# A nanobody against a DUF1871 family protein

The target is a DUF1871 family protein from Sphingomonadaceae, possibly a single domain of it. The site combines helical surface with neighboring loops and offers hydrophobic side chains, acidic groups and exposed backbone.

Target sequence: MTELDAIKMLLWKEWDPIGVNDDPNASGEYDAYAEQLYGMLSRGADDDELARHLSWCVTALIGLGADDAHSSSIARKAVAIHLCHARK

Starting nanobody: QVQLQESGGGLVQAGGSLRLSCAASGSTFSLYDMGWYRQAPGKQRELVAHSFASGYIYYADSVKGRFTISRDNAKNTVYLQMNSLKPEDTAVYYCNAILLYSPDGIEAYWGQGTQVTVSS

Co-folded model of the target and the binder:
């Protein structure tokens, strides 16, 4: 599983701001957002920057209320994925 | 650069139907995620229906079986068919478009809203 694929799965399974993670046919619907996080991680972004970006995506792009604690949790997991793949 | 215009709102009695339209101005309609949202006075905005660019469609539980989102790509228009309307559906309805792949990243556009009032 590539780093990007792991981030795609994280966003669909756990971030899921719209609520579609119960249907495998929707597994690709957050891929554009995962690609943005992957690019940010490749440039050395930390979990605070990722969390702010995720909250901004929920409010400004998707139009829903932000949950900053949830954004921070997802951001930390994304950083952990990145660090795991970098150690190989 | 993209402008969205909602239409089709109005006053209707409970049990009635309305069809909302959201026309998008601009070219290159193919990669938009499109959504309908609503906001009643004193309440938070909520997602009603979301049509992903892939063709996947999400509906909020409160509207499943009563509302249908659809697209007409030739007219750059998304529709919300609202049947079996209830007074609790009274709100301003907003159209949203998300362009997933632009030179500036992911961009969102919002319409000005159209009022739907359902009387009992």
């Amino acid at each position: 599983m590539t780093e990007l694929d792991a981030i795609k799965m994280l966003l669909w399974k756990e971030w899921d701001p719209i609520g579609v993670n119960d249907d495998p046919n929707a597994s690709g619907e957050y891929d554009a957002y995962a690609e943005q996080l992957y690019g940010m991680l490749s440039r050395g972004a930390d979990d605070d920057e990722l969390a702010r970006h995720l909250s901004w995506c929920v409010t400004a792009l998707i139009g829903l209320g932000a949950d900053d604690a949830h954004s921070s949790s997802i951001a930390r997991k994304a950083v952990a994925i990145h660090l795991c793949h970098a150690r190989k | 650069q993209v402008q969205l215009q909602e239409s089709g709102g109005g006053l209707v009695q409970a049990g009635g139907s309305l069809r909302l339209s959201c026309a998008a101005s601009g070219s290159t309609f193919s990669l938009y995620d499109m959504g309908w949202y609503r906001q009643a006075p004193g309440k938070q905005r909520e997602l009603v229906a979301h049509s992903f660019a892939s063709g996947y469609i999400y509906y909020a539980d409160s509207v499943k079986g009563r509302f249908t989102i659809s697209r007409d790509n030739a007219k750059n228009t998304v529709y919300l068919q609202m049947n079996s309307l209830k007074p609790e559906d009274t709100a301003v309805y907003y159209c949203n478009a998300i362009l997933l792949y632009s030179p500036d990243g992911i961009e969102a556009y919002w319409g000005q809203g159209t009022q739907v009032t359902v009387s009992s």

The binder's CDR2 lies along the target loop from I18 to A26 and reaches E29. CDR3 covers the target helices around A32 and L61, while the framework meets target I62 and G63. All structures and effects on binding here are computed, not measured. Each mutant is built on the best design so far, the parent, and its replacements are kept only if it outperforms that parent.

## The CDR2 face and the helices under CDR3

The first mutant combines Y56S in CDR2 with N96Q in CDR3, and it underperforms the starting design in silico. Binder Y56 lies across target V20, D23, N25 and A26 and hydrogen-bonds to D23. Serine keeps the bond but gives up the packing, and other CDR2 contacts with target I18 and E29 go too. These losses probably outweigh the new bond from Q96 to the backbone of target L61.

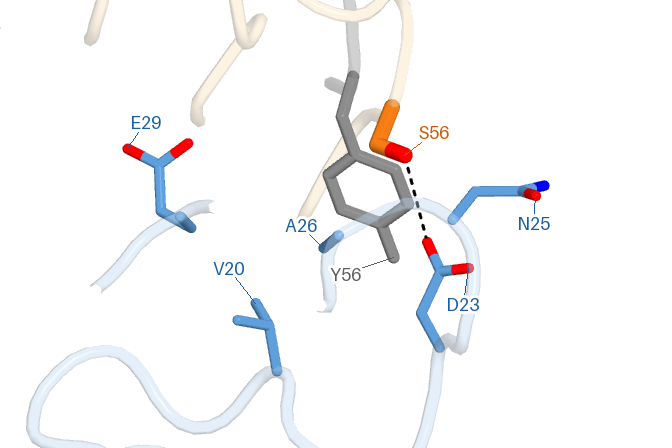
Y56S beside target V20, D23, N25 and A26, with the old side chain gray, the new one orange and target residues blue. Dashes in these pictures mark polar contacts in a single prediction; a bond that most other predictions lack is treated as absent in the text.

With S54A, Y56K and Y58E, all in CDR2, the nanobody underperforms by a wide margin. In the parent, S54 hydrogen-bonds to target E29, Y56 covers the loop, and Y58 rests on target I18 and V20. The mutant cannot be placed reliably, so the cost of losing the hydroxyl and the rings is only inferred.

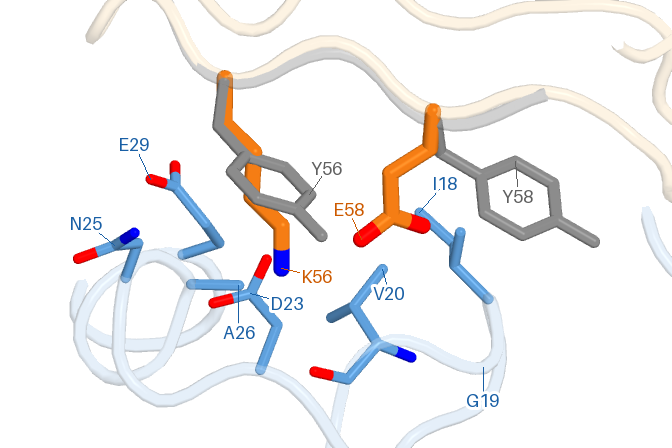
Y56K and Y58E laid onto the parent's pose, near target I18, V20 and D23.

I106M, alone in CDR3, outperforms the parent in silico. Isoleucine sits among target A32, Y33, Q36 and L61, and methionine keeps these neighbors while also reaching target W56. A longer, unbranched side chain seems to fit this largely hydrophobic patch better. M106 is carried forward.

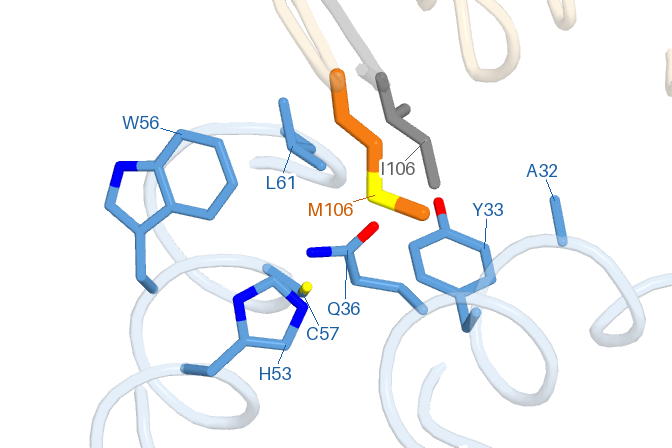
I106M among target A32, Y33, Q36, W56 and L61.

The next mutant carries S54Y and Y56H in CDR2 with I98R in CDR3, and it greatly underperforms the new parent. No dependable pose emerges. Binder I98 had rested against target L61 and I62, an awkward place for a charge, and tyrosine may crowd the spot where S54 meets target E29. Any of the replacements could be responsible.

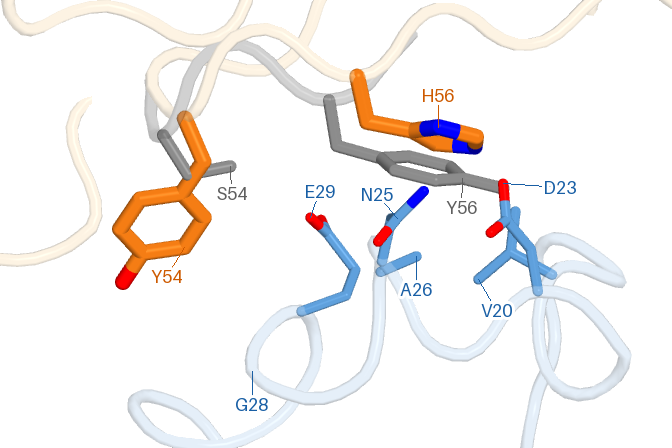
Y56H and S54Y near target D23, N25, A26 and E29.

Pairing F52L in CDR2 with I98F also leaves the design far below the parent. Binder F52 normally touches target I18 and E29, and I98 touches target L61 and I62. Both positions stay hydrophobic, which suggests that shape matters too, although the mutant's placement is too uncertain to show how.

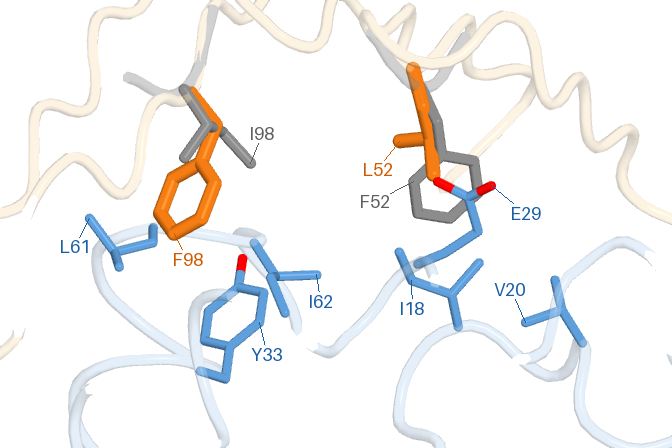
I98F and F52L superposed on the parent's pose, with target I18, E29, L61 and I62.

F52Y with Y56N underperforms severely in silico. The first adds a hydroxyl to the ring beside target I18 and E29. The second removes the ring that spans the target loop and, in this parent, also touches E29. Without a trustworthy complex, their effects cannot be separated.

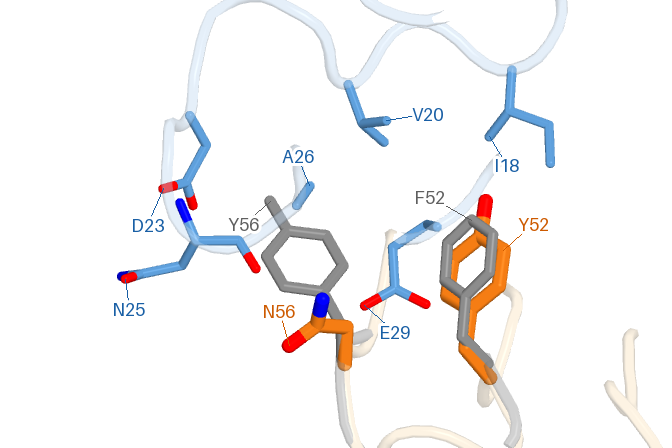
Y56N and F52Y laid onto the parent's pose, beside target I18, V20, D23 and E29.

A mutant confined to CDR3, with I98F, L100F and Y101H, falls far short of the parent. There, L100 lies on target A32 and Y33, while Y101 contacts A32 and hydrogen-bonds to target E35. The new contacts are unresolved. Rings at 98 and 100 may be too bulky against the helices, but neither is tested alone.

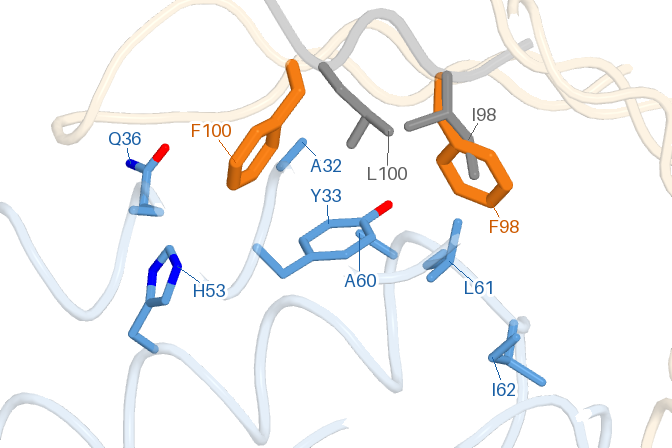
L100F and I98F near target A32, Y33, L61 and I62.

## The target loop and the acidic side chains

Y58K in CDR2 and Y101R in CDR3 together outperform the parent in silico. Lysine preserves the packing on target I18 and V20 and adds G19, hydrogen-bonding to its backbone. Arginine stays against target A32 and turns the hydrogen bond with E35 into a salt bridge. Long side chains with positive tips plausibly suit this acidic site, though the credit cannot be divided. Both pass into the parent.

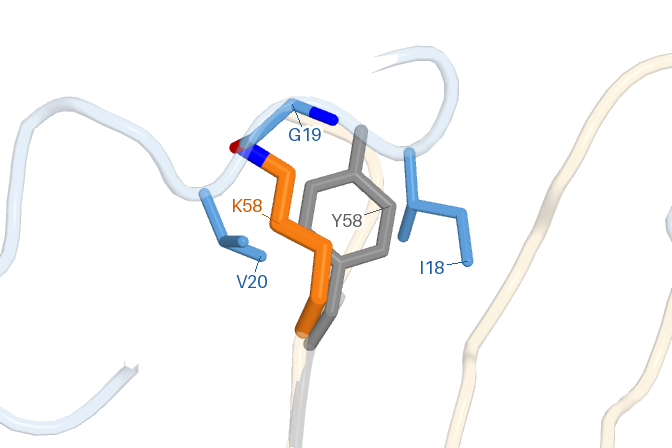
Y58K against target I18, G19 and V20.

Introducing S54R and Y56F gives a mutant that underperforms. Phenylalanine covers the same target residues as tyrosine but cannot hydrogen-bond to D23. Arginine lies against target E29 and bonds to the backbone of G28, in place of serine's bond to E29. The original bonds to the acids may be worth more than the substitute.

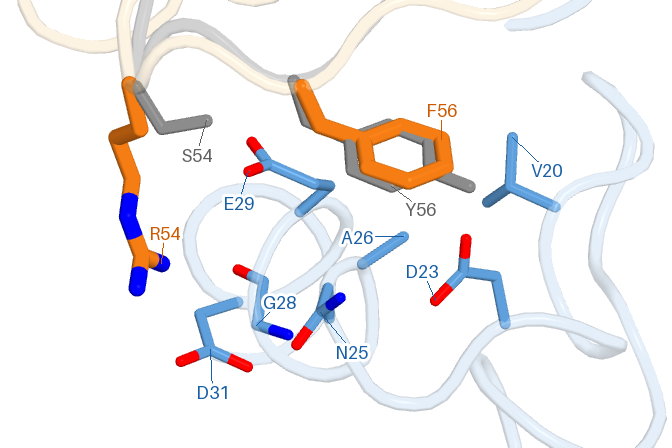
Y56F and S54R with target D23, G28 and E29.

The combination of S54Y, K58Q and R101L underperforms heavily. It removes the serine bonded to target E29, the lysine bonded to G19 and the arginine paired with E35, and no reliable arrangement is predicted. Lost positive charge may contribute, as may bulk at 54, since S54Y also appears in an earlier large drop.

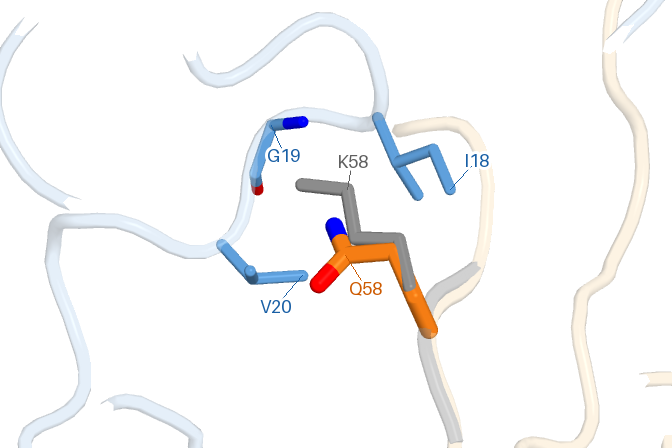
K58Q placed on the parent's pose, next to target I18, G19 and V20.

On its own, Y56V underperforms the parent in silico. Valine still touches target N25 and A26 but loses V20, D23 and E29, along with the hydrogen bond to D23. Binder D33 also ends up near the like-charged target E29. This isolates position 56 and suggests that tyrosine's reach across the loop matters.

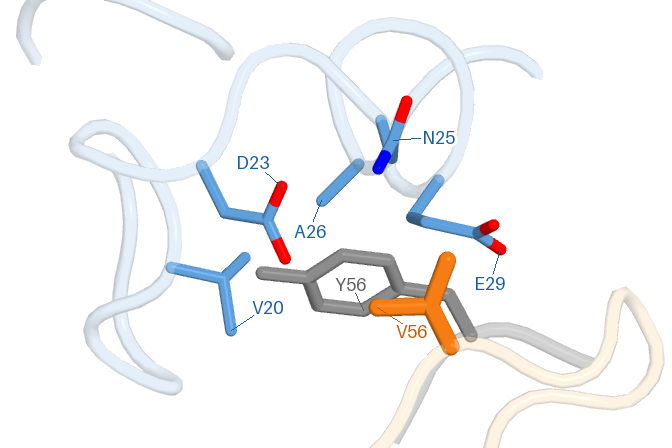
Y56V beside target V20, D23, N25, A26 and E29.

When Y56L is joined by K58H, the mutant underperforms by a large margin. Leucine, like valine, retains only target N25 and A26. Histidine stays on target I18 and V20 but leaves G19, bonding to the I18 backbone instead. Disturbing both positions on the same loop may compound the cost, although the contacts do not fully explain its size.

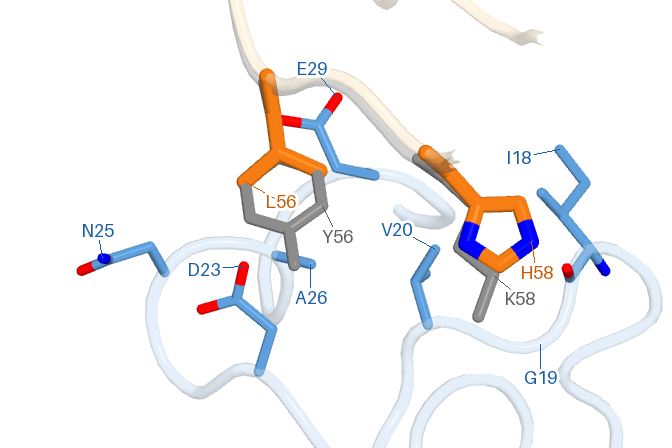
Y56L and K58H along the target loop, including I18, G19, V20, N25 and A26.

## The backbone around target L61 and the hydrophobic center

T28S in CDR1, H50Y in CDR2 and N96R in CDR3 yield a mutant that outperforms the parent in silico. Binder position 28 makes no lasting contact either way, and Y50 rests on target I18 as histidine did. N96 in this parent bonds to the backbone of target L61, whereas arginine bonds to the backbones of A60 and L61 and lies against G63.

Carbonyls exposed at a helix end are good partners for arginine, so R96 is a plausible source of the gain, though it is not isolated. The gain comes even though binder I98 and W110 lose target I62 and M106 loses target W56. All three replacements are kept.

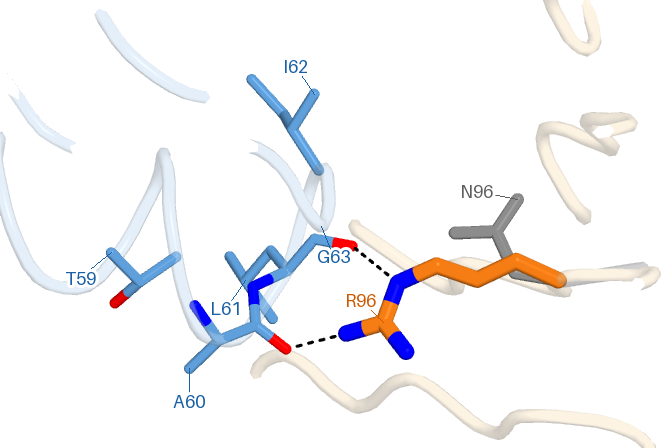
N96R beside target A60, L61, I62 and G63.

Against this parent, Y56V with R96M underperforms. Valine again holds only target N25 and A26. Methionine cannot donate arginine's hydrogen bonds and merely grazes target L61 and I62. Since Y56V is already costly alone, the share due to R96M is unclear.

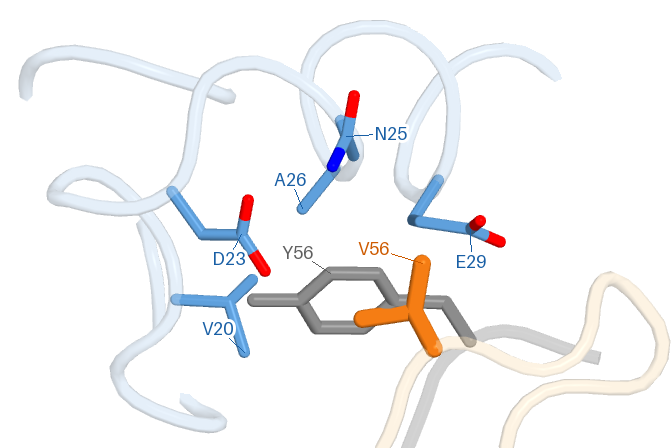
Y56V with target V20, D23, N25 and A26.

The single replacement F52G underperforms sharply in silico. Phenylalanine spans target I18, V20 and E29, while glycine makes no persistent contact. Nearby, binder S54 loses its bond to target E29, Y56 switches its bond from D23 to E29, and binder D33 approaches that same acid. The ring appears to organize the surrounding CDR2 contacts as well as making its own.

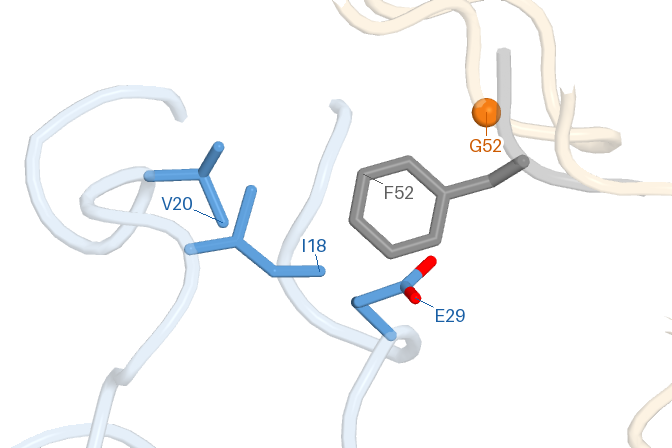
F52G opposite target I18, V20 and E29.

I98G, also made alone, underperforms the parent. Isoleucine presses on target L61, which glycine hardly reaches. Binder L100 picks up target L61 and Q36, but R101 loses A32 and its salt bridge to E35, and M106 loses target Y33. I98 therefore seems to help hold CDR3 in position.

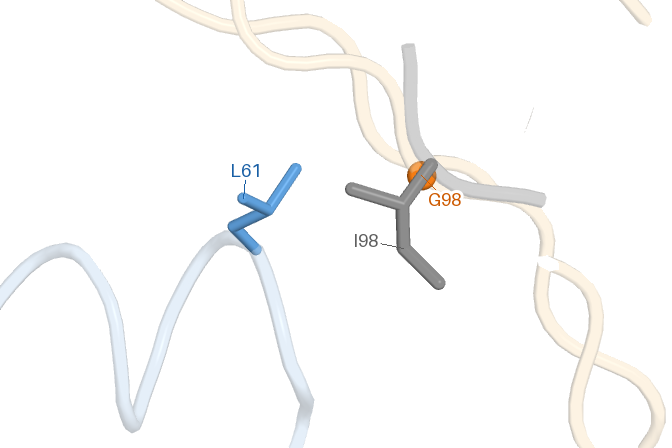
I98G next to target L61.

## The CDR3 side and its polar contacts

R96N, S102G and M106I, two reversions and a new glycine, together underperform in silico. Asparagine keeps the bond to target L61 but loses A60 and G63, and I106 touches target W56 while leaving A32 and Y33. Where S102 had no stable contact, the G102 backbone bonds to target Q36, as does that of binder G105. These bonds apparently fail to offset the losses, which include the salt bridge from R101 to target E35.

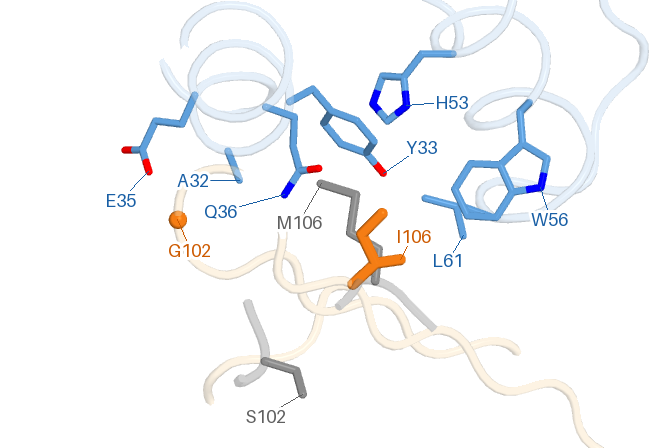
M106I and S102G near target A32, Y33, Q36, W56 and L61.

The parent also outperforms a mutant bearing K58H, R96N and R101Y. Histidine moves the backbone bond from target G19 to I18, asparagine bonds only to target L61, and tyrosine offers target E35 a hydrogen bond in place of a salt bridge. Each position stays engaged, so the long cationic side chains seem collectively preferable.

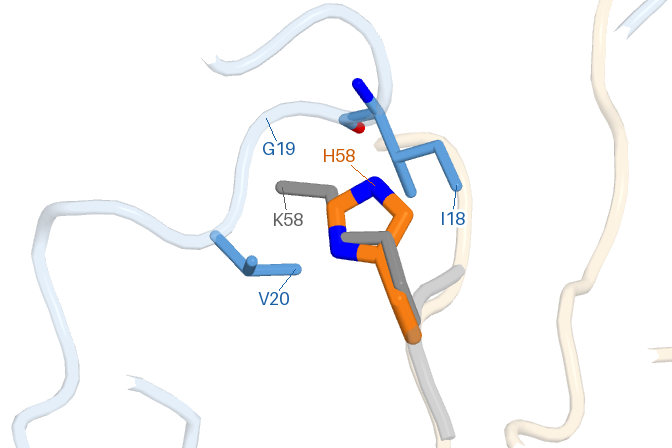
K58H against target I18, G19 and V20.

With R96E, R101L and E107V in CDR3, the design underperforms in silico. Glutamate cannot donate to backbone carbonyls and only brushes target A60 through G63. Leucine keeps target A32 but forfeits the pairing with E35. Binder position 107 skims target L61 before and after, so the lost arginines are the likelier cause.

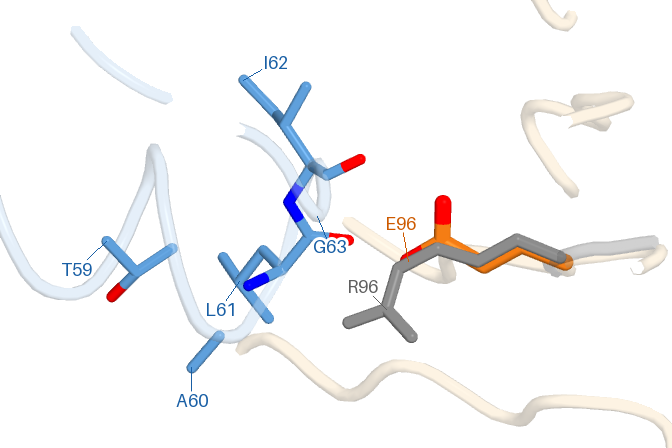
R96E near target A60, L61, I62 and G63.

## The interface as a whole

The best design carries T28S, H50Y, Y58K, N96R, Y101R and I106M, and it far outperforms the starting nanobody in silico, with a confidently predicted interface.

Final sequence: QVQLQESGGGLVQAGGSLRLSCAASGSSFSLYDMGWYRQAPGKQRELVAYSFASGYIKYADSVKGRFTISRDNAKNTVYLQMNSLKPEDTAVYYCRAILLRSPDGMEAYWGQGTQVTVSS

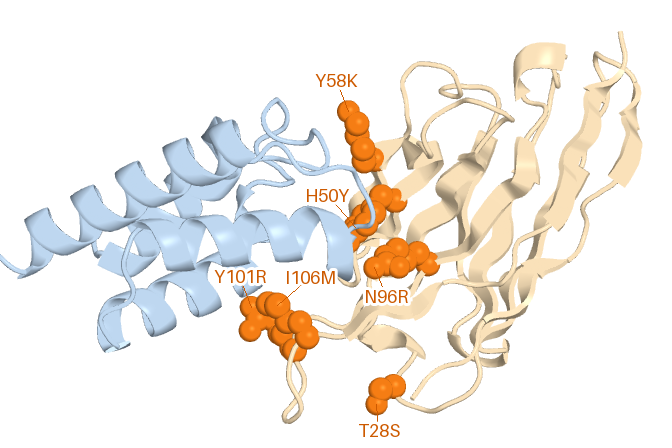
The final complex, with the target pale blue, the binder pale orange and side chains that differ from the start as orange spheres.

Along the target loop, the predictions favor aromatic residues in CDR2: phenylalanine at binder 52 over target I18, V20 and E29, and tyrosine at 56, spanning the loop and bonding to D23. Against the helices they favor aliphatic side chains, with isoleucine at binder 98 on target L61 and methionine at 106 among A32, Y33, Q36 and L61. Single replacements support each of these choices.

Around that center, the favored design uses long, positive side chains: lysine at binder 58 for the target G19 backbone, arginine at 96 for the A60 and L61 backbone, and arginine at 101 for E35. It also keeps a small hydrogen-bonding serine at 54 for target E29. These preferences rest on combined replacements and are less certain. Binder framework residues Y37 and W110 cover target I62 to L64 but are untested.

The predictions argue against shrinking binder 52, 56 or 98. More tentatively, they disfavor bulk at 54, a ring or charge at 98, and acids at 58 or 96.